The target is ubiquitin carboxyl-terminal hydrolase 7.

Target sequence: MTVPFFDCSDLFHRVDVTFCDKTIPTDAGFTIELSLKMNYDQMAHAVAQRLNTDPYLLQFFKTTNYRDGPGAALRCTYEGTLRELLVPVKARQPKKIYYQQVDFSSTV

Starting nanobody, numbered sequentially along the chain: QVQLVETGGGLVQAGGSLRLSCVASGGTSSIGVMGWFRQAPGKERDFVAGISIGYGTTYYQDSVKGRFTISRDNAKNTVYLQMNSLKPEDTAVYYCKALVRDIGPTPEFYNVWGRGTLVTVSS

Here is the predicted structure of the unmutated complex.
């Protein structure tokens, strides 16, 4: 009898993250279920796929600890996981990350 | 301080071909997207083609699709624009552009432009 491979740790490391466009005031954003184990590139790919754009045209921003809003820009060289990126998880607070899209075809 | 140098411009007859090169130097690991713009006399600078450095995804202005091909050689930090079936309306100064992520204390995206290379297509 063979049992299908199933990594139970992934079930307990899933989180809903809401991504809001930094440039759109009061953007409700969109929500993606992600793994807390994801690195920067995996997160950027998931967001880019949802937005039908290129991960290299996205910049992400941390959420500030004391208010819900964009904080410091996340470096593309970030080496941690999504768990470490998210502001300390509060049981009943939504997890948010802000982003900005860059239009390469713009001359400005 | 990323720098871009274009080469390969020149005079060519309509229907002919040219290959432009853009060599990037200085902090090239910070470059996400590179591409080409062009500016004809008396006109604004217009997008021509772009390529994601990491993923290789390509983007083209409609008027050049099927005639122009953008490609990359990451080992040489170089992006190429192969221009085929050239028309007199393709005459312009062609500029290389890179989208760079500033990796300093306050990271931002910024554009770097080359000095341009002239392409003249005669009928």
């Amino acid at each position: 009898m063979t049992v299908p491979f199933f990594d139970c740790s992934d079930l307990f490391h899933r989180v809903d993250v809401t991504f809001c466009d930094k440039t759109i005031p009061t953007d409700a954003g969109f929500t993606i279920e992600l793994s807390l184990k994801m690195n920067y590139d995996q997160m950027a790919h998931a967001v880019a796929q949802r937005l039908n754009t290129d991960p290299y045209l996205l910049q992400f921003f941390k959420t500030t600890n004391y208010r819900d809003g964009p904080g410091a820009a996340l470096r593309c060289t970030y080496e941690g996981t999504l768990r470490e990126l998210l502001v300390p998880v509060k049981a009943r607070q939504p997890k948010k990350i802000y982003y900005q899209q860059v239009d390469f075809s713009s001359t400005v | 301080q990323v720098q871009l140098v274009e080469t390969g411009g020149g005079l060519v007859q309509a229907g002919g071909s040219l290959r432009l090169s853009c060599v990037a130097s200085g902090g090239t690991s910070s470059i996400g997207v590179m591409g080409w713009f062009r500016q004809a006399p008396g006109k604004e600078r217009d997008f021509v083609a772009g390529i994601s450095i990491g993923y290789g995804t390509t983007y083209y202005q409609d008027s050049v699709k099927g005639r122009f091909t953008i490609s990359r050689d990451n080992a040489k930090n170089t992006v190429y624009l192969q221009m085929n079936s050239l028309k007199p309306e393709d005459t312009a100064v062609y500029y290389c552009k890179a989208l760079v992520r500033d990796i300093g204390p306050t990271p931002e995206f910024y554009n770097v432009w080359g000095r341009g290379t002239l392409v003249t297509v005669s009928s």

All structures and outcomes here are computed rather than measured, with each predicted complex assessed at its binding interface.

## Isoleucine at 105

What does P105I do in the binder's CDR3 loop? It is predicted to be tolerated, and the parent, the best design so far, stays. Pro105 only grazes the target's Arg75, whereas isoleucine forms a backbone hydrogen bond with it. Elsewhere, binder Arg101 loses its hydrogen bond to target Tyr40, which may offset the gain.

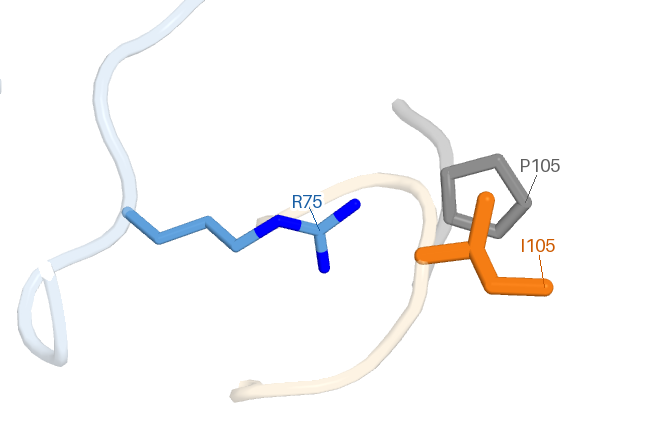
P105I beside target Arg75, with the old side chain in gray, the new one in orange and target residues in blue. Here and below, any dashes link polar atoms that lie close in one sampled model; the text goes by what most predictions agree on, which may be fewer bonds.

## Lysine at 55

How does Y55K in CDR2 fare? Computed binding goes down, so the mutation is dropped. Tyr55 hydrogen-bonds to the target's His45 and rests against His45, Pro55 and Tyr56. Lysine loses that bond and the Tyr56 contact, suggesting that a flexible chain covers this patch less well than a ring. Binder Arg45 gains contact with target Thr107, but the Arg101 bond to target Tyr40 disappears.

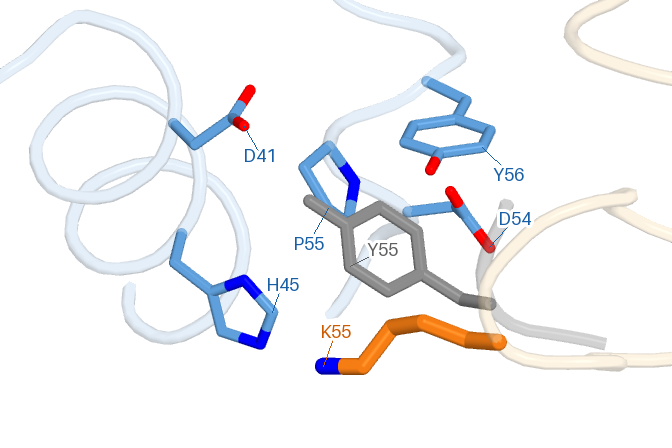
Y55K with target Asp41, His45, Asp54, Pro55 and Tyr56.

## Valine at 98

Does A98V, at the start of CDR3, make a difference? Computed binding holds about level, and the parent is kept. Alanine and valine both merely brush the target's Phe104, so the extra bulk adds little. Binder Tyr59 and Arg101 lose their hydrogen bonds to target Asp54 and Tyr40, respectively, at no evident cost.

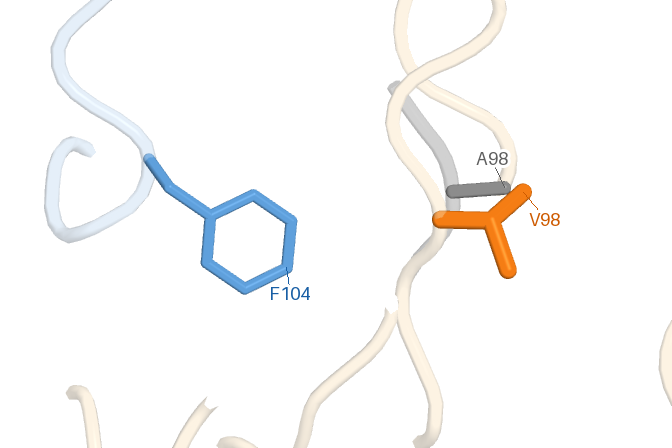
A98V near target Phe104.

## Valine at 31

What follows from I31V in CDR1? The modelled interaction is essentially unchanged, and Ile31 stays. Isoleucine has no consistent partner on the target, and valine only skims target Tyr56, as befits a peripheral position. Binder Gly104 loses its backbone hydrogen bond to target Arg75 without shifting the outcome.

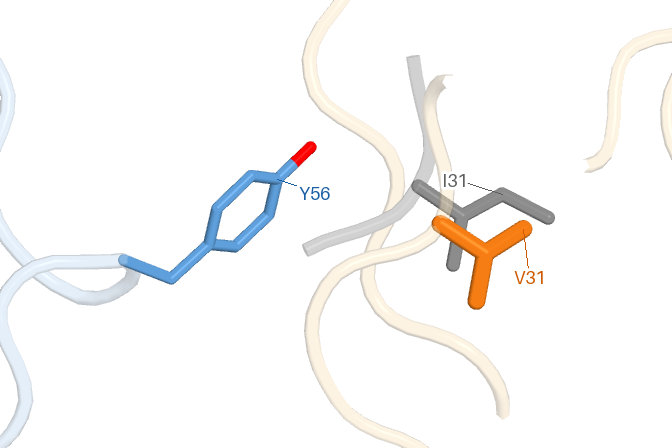
I31V near target Tyr56.

## Proline at 99

What happens with L99P in CDR3? It is predicted to be severely damaging and is discarded. Leu99 lies against the target's hydrophobic Val102 and Phe104, while the proline candidate cannot be placed reliably on the target. Proline shortens the side chain, removes a backbone hydrogen-bond donor and constrains the chain, so both packing and loop shape may suffer.

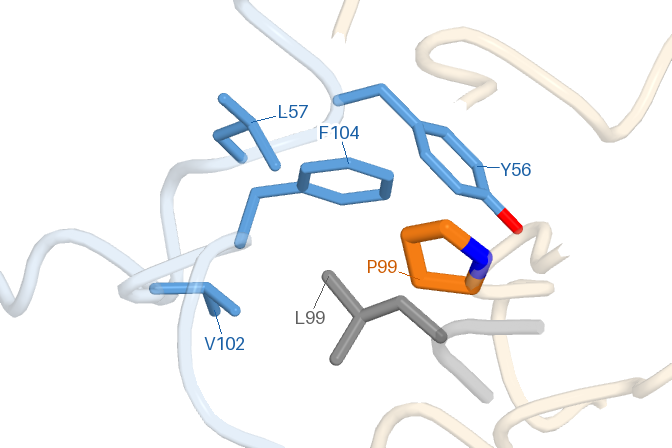
L99P with target Tyr56, Leu57, Val102 and Phe104.

## Tyrosine at 103

How does I103Y in CDR3 affect the design? The modelled interaction gets stronger, and this candidate becomes the parent. Ile103 has a backbone hydrogen bond to the target's Arg75, yet tyrosine makes no lasting contact. Instead, binder Asp102 forms a salt bridge with target Arg75 and binder Arg45 meets target Thr107, while Arg101 loses its bond to target Tyr40. The benefit seems indirect, perhaps a loop adjustment that brings opposite charges together.

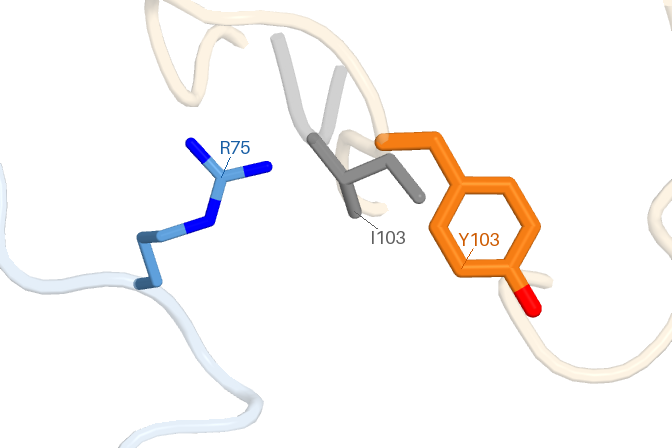
I103Y beside target Arg75.

## Isoleucine at 33

What comes of V33I in CDR1? The candidate is less likely to bind, by the model, and is set aside. Isoleucine keeps valine's contacts with target Leu57 and Phe104 and also reaches Tyr56. However, binder Asp102 loses its salt bridge, and binder Phe109 parts from target Leu58 and Gln59. In this parent, the added bulk may disturb how CDR3 sits.

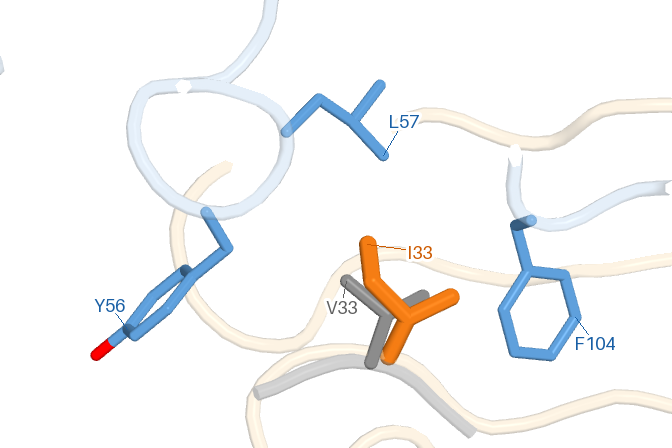
V33I with target Tyr56, Leu57 and Phe104.

## Positions 33, 50 and 54

What if V33I is combined with G50R and G54R in CDR2? Computed binding falls, so none is adopted. Ile33 adds contacts with target Asp54 and Tyr56. Arg50 leans on target Phe104, and Arg54 forms a salt bridge with target Asp41, where the glycines had only glancing contacts. Binder Thr57 also gains a hydrogen bond to target Asp54.

Against this, binder Tyr55, Asp102 and Pro107 lose their polar links to target His45, Arg75 and Gln59, respectively. These losses may outweigh the gains, though no single mutation can be blamed.

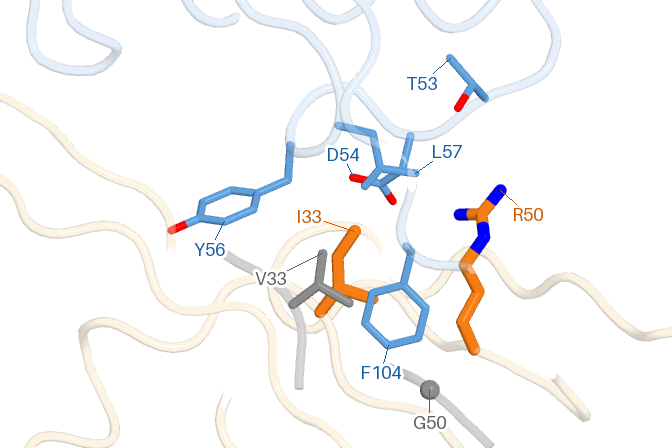
V33I and G50R with target Thr53, Asp54, Tyr56, Leu57 and Phe104.

## Tyrosine at 57

How does the interface respond to T57Y in CDR2? The modelled interaction gets weaker, and the parent stands. Threonine just reaches the target's Asp54, while tyrosine lies against both Thr53 and Asp54, and binder Tyr103 picks up target Cys76. But the Asp102 salt bridge goes, as do the contacts of binder Arg45 with target Thr107 and binder Phe109 with target Gln59. The large ring may gain its local contacts by shifting the binder.

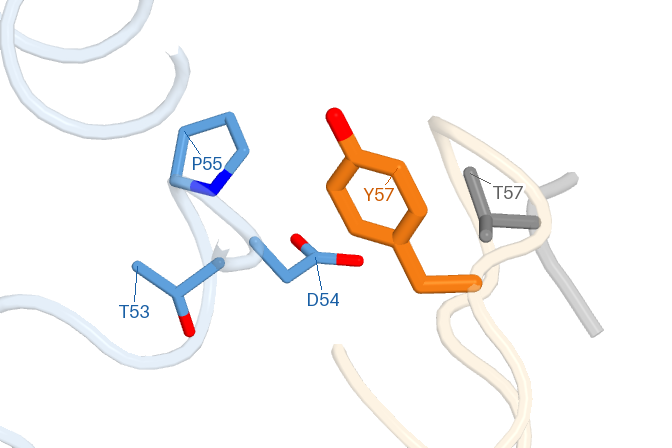
T57Y with target Thr53, Asp54 and Pro55.

## Asparagine at 52

What is the effect of S52N in CDR2? It is predicted to be damaging and is not kept. Asparagine preserves serine's hydrogen bond to target Asp54 and fits more closely against Asp54 and Tyr56. Binder Tyr103 gains target Thr77, but CDR3 loses the Asp102 salt bridge, the Pro107 contact with target Ala73 and the Phe109 contact with target Gln59. The cost appears to arise away from the mutation.

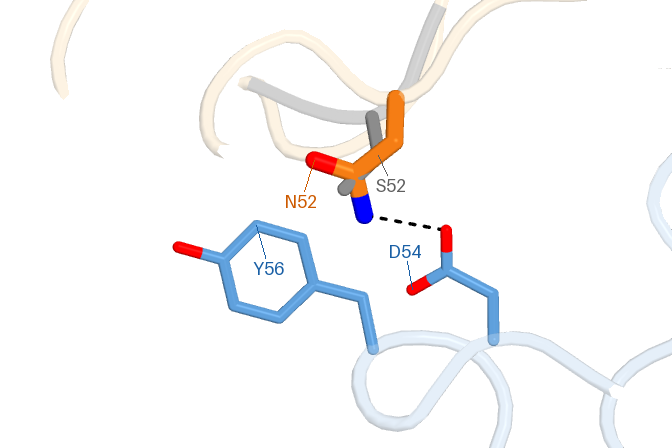
S52N with target Asp54 and Tyr56.

## Positions 33, 50 and 103

How do V33I, G50R and Y103N perform together? Computed binding goes up, and all three pass into the new parent. Ile33 again extends to target Asp54 and Tyr56, and Arg50 settles against target Phe104. Unlike tyrosine, Asn103 engages the target, with a backbone hydrogen bond to Arg75, a hydrogen bond to the Cys76 backbone and contact with Thr77. Binder Thr57 bonds to target Asp54, while the Asp102 salt bridge and the Tyr55 bond to target His45 are lost.

A small amide plausibly suits this target loop. Still, the earlier candidate with V33I and G50R also carried G54R, so the comparison does not isolate Y103N.

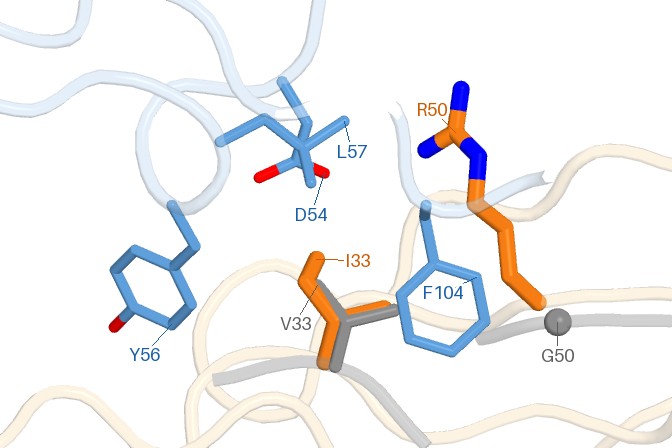
V33I and G50R with target Asp54, Tyr56, Leu57 and Phe104.

## Positions 101, 105 and 111

What do R101H, P105S and N111A do to CDR3? Computed binding drops sharply, and the parent is retained. Histidine keeps arginine's contacts with target Tyr56 and Cys76, while Ser105 and Ala111 give up faint ones with target Arg75 and Val108. Binder Gly104 loses its backbone bond to target Arg75, and binder Pro107 loses its hold on target Gln59 and Ala73. The loop seems to be seated less well, though the responsible mutation is unclear.

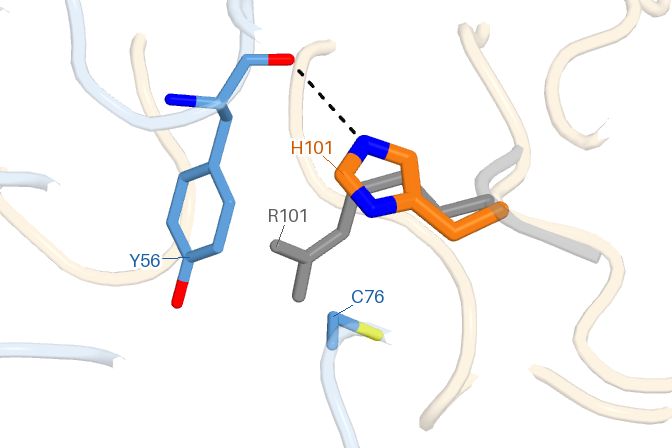
R101H with target Tyr56 and Cys76.

## Positions 32, 55 and 107

What results from G32V, Y55V and P107M, one in each CDR? The candidate is far less likely to bind, by the model, and is rejected. No dependable complex emerges, so only the old contacts offer clues. Gly32 sits lightly against target Tyr56, and Tyr55 covers target Pro55 and Tyr56. Pro107 bonds through its backbone to target Gln59 and touches Ala73 and Arg75. Crowding at 32, a missing ring at 55 or a looser backbone at 107 could each contribute.

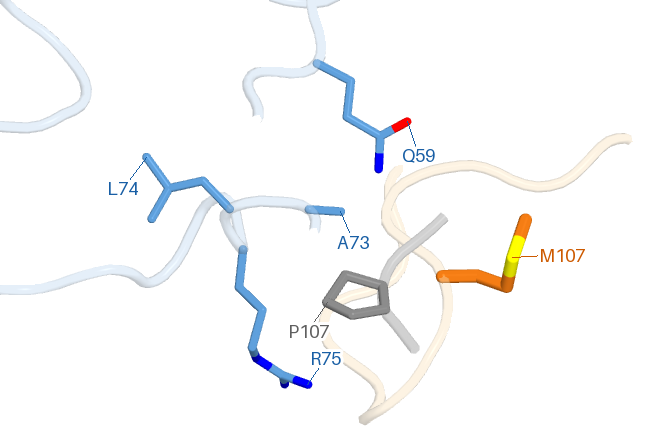
P107M with target Gln59, Ala73, Leu74 and Arg75.

## Histidine at 109

How does F109H in CDR3 compare with the parent? The modelled interaction weakens, so Phe109 stays. Phenylalanine contacts the target's Leu58, Gln59 and Val102, but histidine misses Leu58. Binder Asn103 also loses its bond to the backbone of target Cys76. A smaller, more polar ring probably fits this largely hydrophobic patch less well.

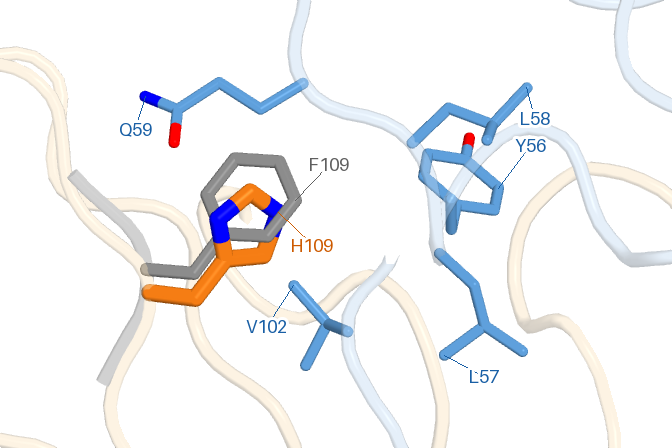
F109H with target Tyr56, Leu57, Leu58, Gln59 and Val102.

## Positions 101, 103 and 109

What about R101K, N103S and F109Y in CDR3? Together they are predicted to be very damaging, and none is carried forward. Lys101 still touches target Tyr56 and Cys76. Ser103 loses asparagine's hydrogen bonds and its contact with target Thr77, keeping only a slight touch on target Arg75. Tyr109 bonds to the backbone of target Tyr56 but, like histidine, misses target Leu58. Each swap is chemically conservative, yet their effects may add up.

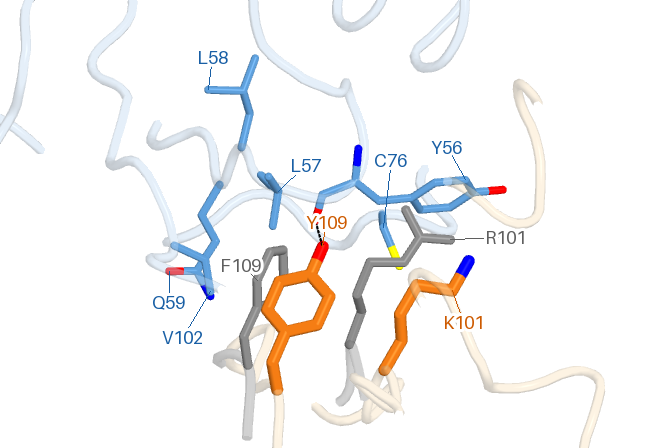
F109Y and R101K with target Tyr56, Leu57, Leu58, Gln59, Cys76 and Val102.

## Positions 35, 101 and 109

Where does G35A in CDR1, with R101H and F109G in CDR3, lead? Computed binding falls steeply, leaving the parent in place. The model finds no convincing arrangement for this complex. In the parent, Gly35 grazes target Phe104, Arg101 meets target Tyr56 and Cys76, and Phe109 covers target Leu58, Gln59 and Val102. Removing that ring is a plausible cause, but the other mutations may share the blame.

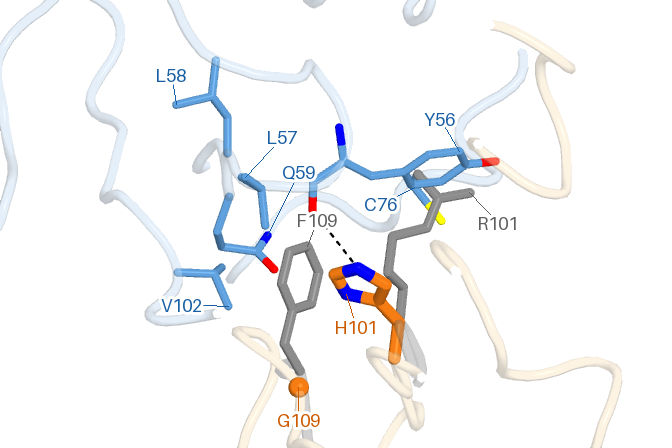
F109G and R101H with target Tyr56, Leu57, Leu58, Gln59, Cys76 and Val102.

## Positions 50, 101 and 103

What happens when R50G in CDR2 joins R101Y and N103G in CDR3? The modelled interaction gets much weaker, and the candidate is dropped. Its position on the target is too uncertain to read contacts from. The glycines remove side chains that met target Phe104 and the Arg75 to Thr77 stretch, and a rigid ring replaces the arginine beside target Tyr56 and Cys76. Which change matters most remains unresolved.

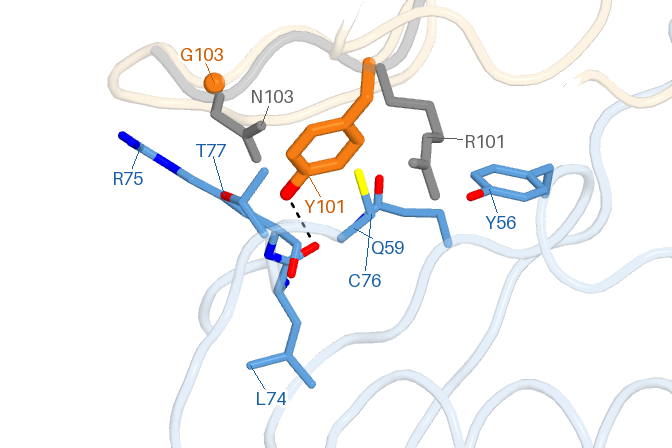
R101Y and N103G with target Tyr56, Gln59, Leu74, Arg75, Cys76 and Thr77.

## Asparagine at 52 in the current parent

What does S52N do alongside Ile33, Arg50 and Asn103? Here it is predicted to be advantageous, and the candidate becomes the parent. As before, asparagine keeps serine's hydrogen bond to target Asp54 and adds close contact with Asp54 and Tyr56. This time CDR3 holds its contacts, and binder Arg50 gains a salt bridge with target Asp54. The earlier parent had glycine at 50 and could not form that pair, which may explain the opposite outcomes.

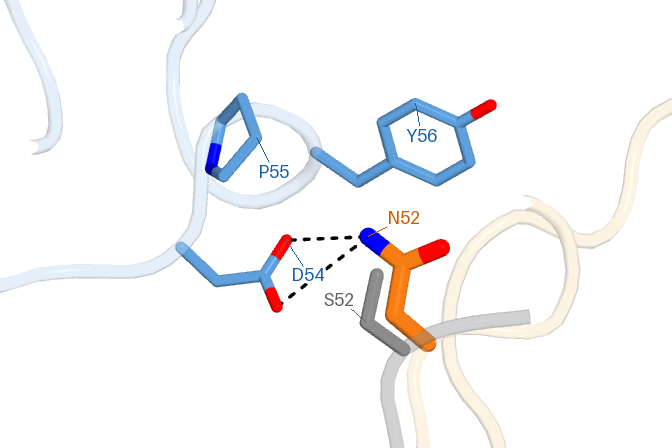
S52N with target Asp54, Pro55 and Tyr56.

## Valine at 57

Does T57V in CDR2 matter? Computed binding hardly moves, and the parent keeps threonine. Valine has a similar shape but no hydroxyl, so the hydrogen bond to target Asp54 fades to a light touch. That bond seems dispensable, perhaps because binder Arg50 and Asn52 already engage the same aspartate.

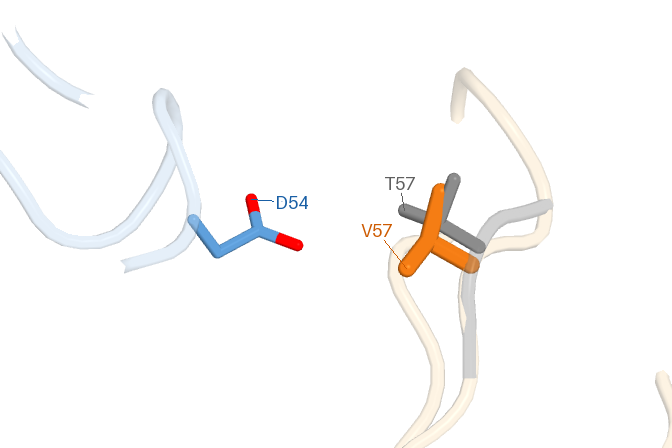
T57V beside target Asp54.

## What the predictions favor

The best design overall carries V33I, G50R, S52N and I103N relative to the start. Its interface is predicted with confidence, and by the model it is far more likely to bind than the starting nanobody.

Final sequence: QVQLVETGGGLVQAGGSLRLSCVASGGTSSIGIMGWFRQAPGKERDFVARINIGYGTTYYQDSVKGRFTISRDNAKNTVYLQMNSLKPEDTAVYYCKALVRDNGPTPEFYNVWGRGTLVTVSS

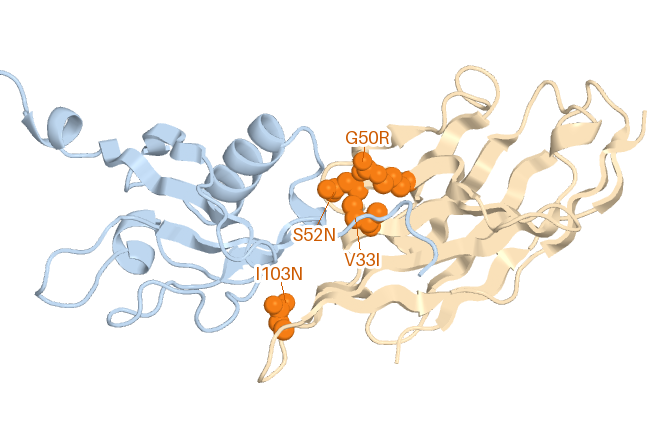
The whole final complex, with the target in pale blue, the binder in pale orange and side chains that differ from the start as orange spheres.

The predictions favor hydrophobic cover for the target's Leu57, Leu58, Val102 and Phe104, supplied by binder Ile33, Leu99 and Phe109 and by framework Phe37 and Phe47. Binder Lys97 hydrogen-bonds to the backbone of target Phe104 and Ser106, while framework Arg45 and Trp113 meet target Thr107. The framework residues and Lys97 are never varied, so their importance is inferred from contacts alone.

Around target Asp54, the model favors a positive charge at binder position 50 together with an amide at 52, and a small side chain at 57. It prefers tyrosine to lysine at 55, where the final ring lies against target His45 and Tyr56 and bonds to Asp41. Along target Gln59 and Ala73 to Cys76, it favors a CDR3 that holds its hydrogen bonds through Asn103, Gly104 and Pro107. Every candidate replacing binder Arg101 fares much worse, though always with other mutations present.

The predictions argue against proline at binder position 99, a more polar ring at 109 and a bulky ring at 57. They also warn against local gains that cost CDR3 its contacts: Ile33 and Asn52 each lower computed binding in one setting, yet both belong to the best design.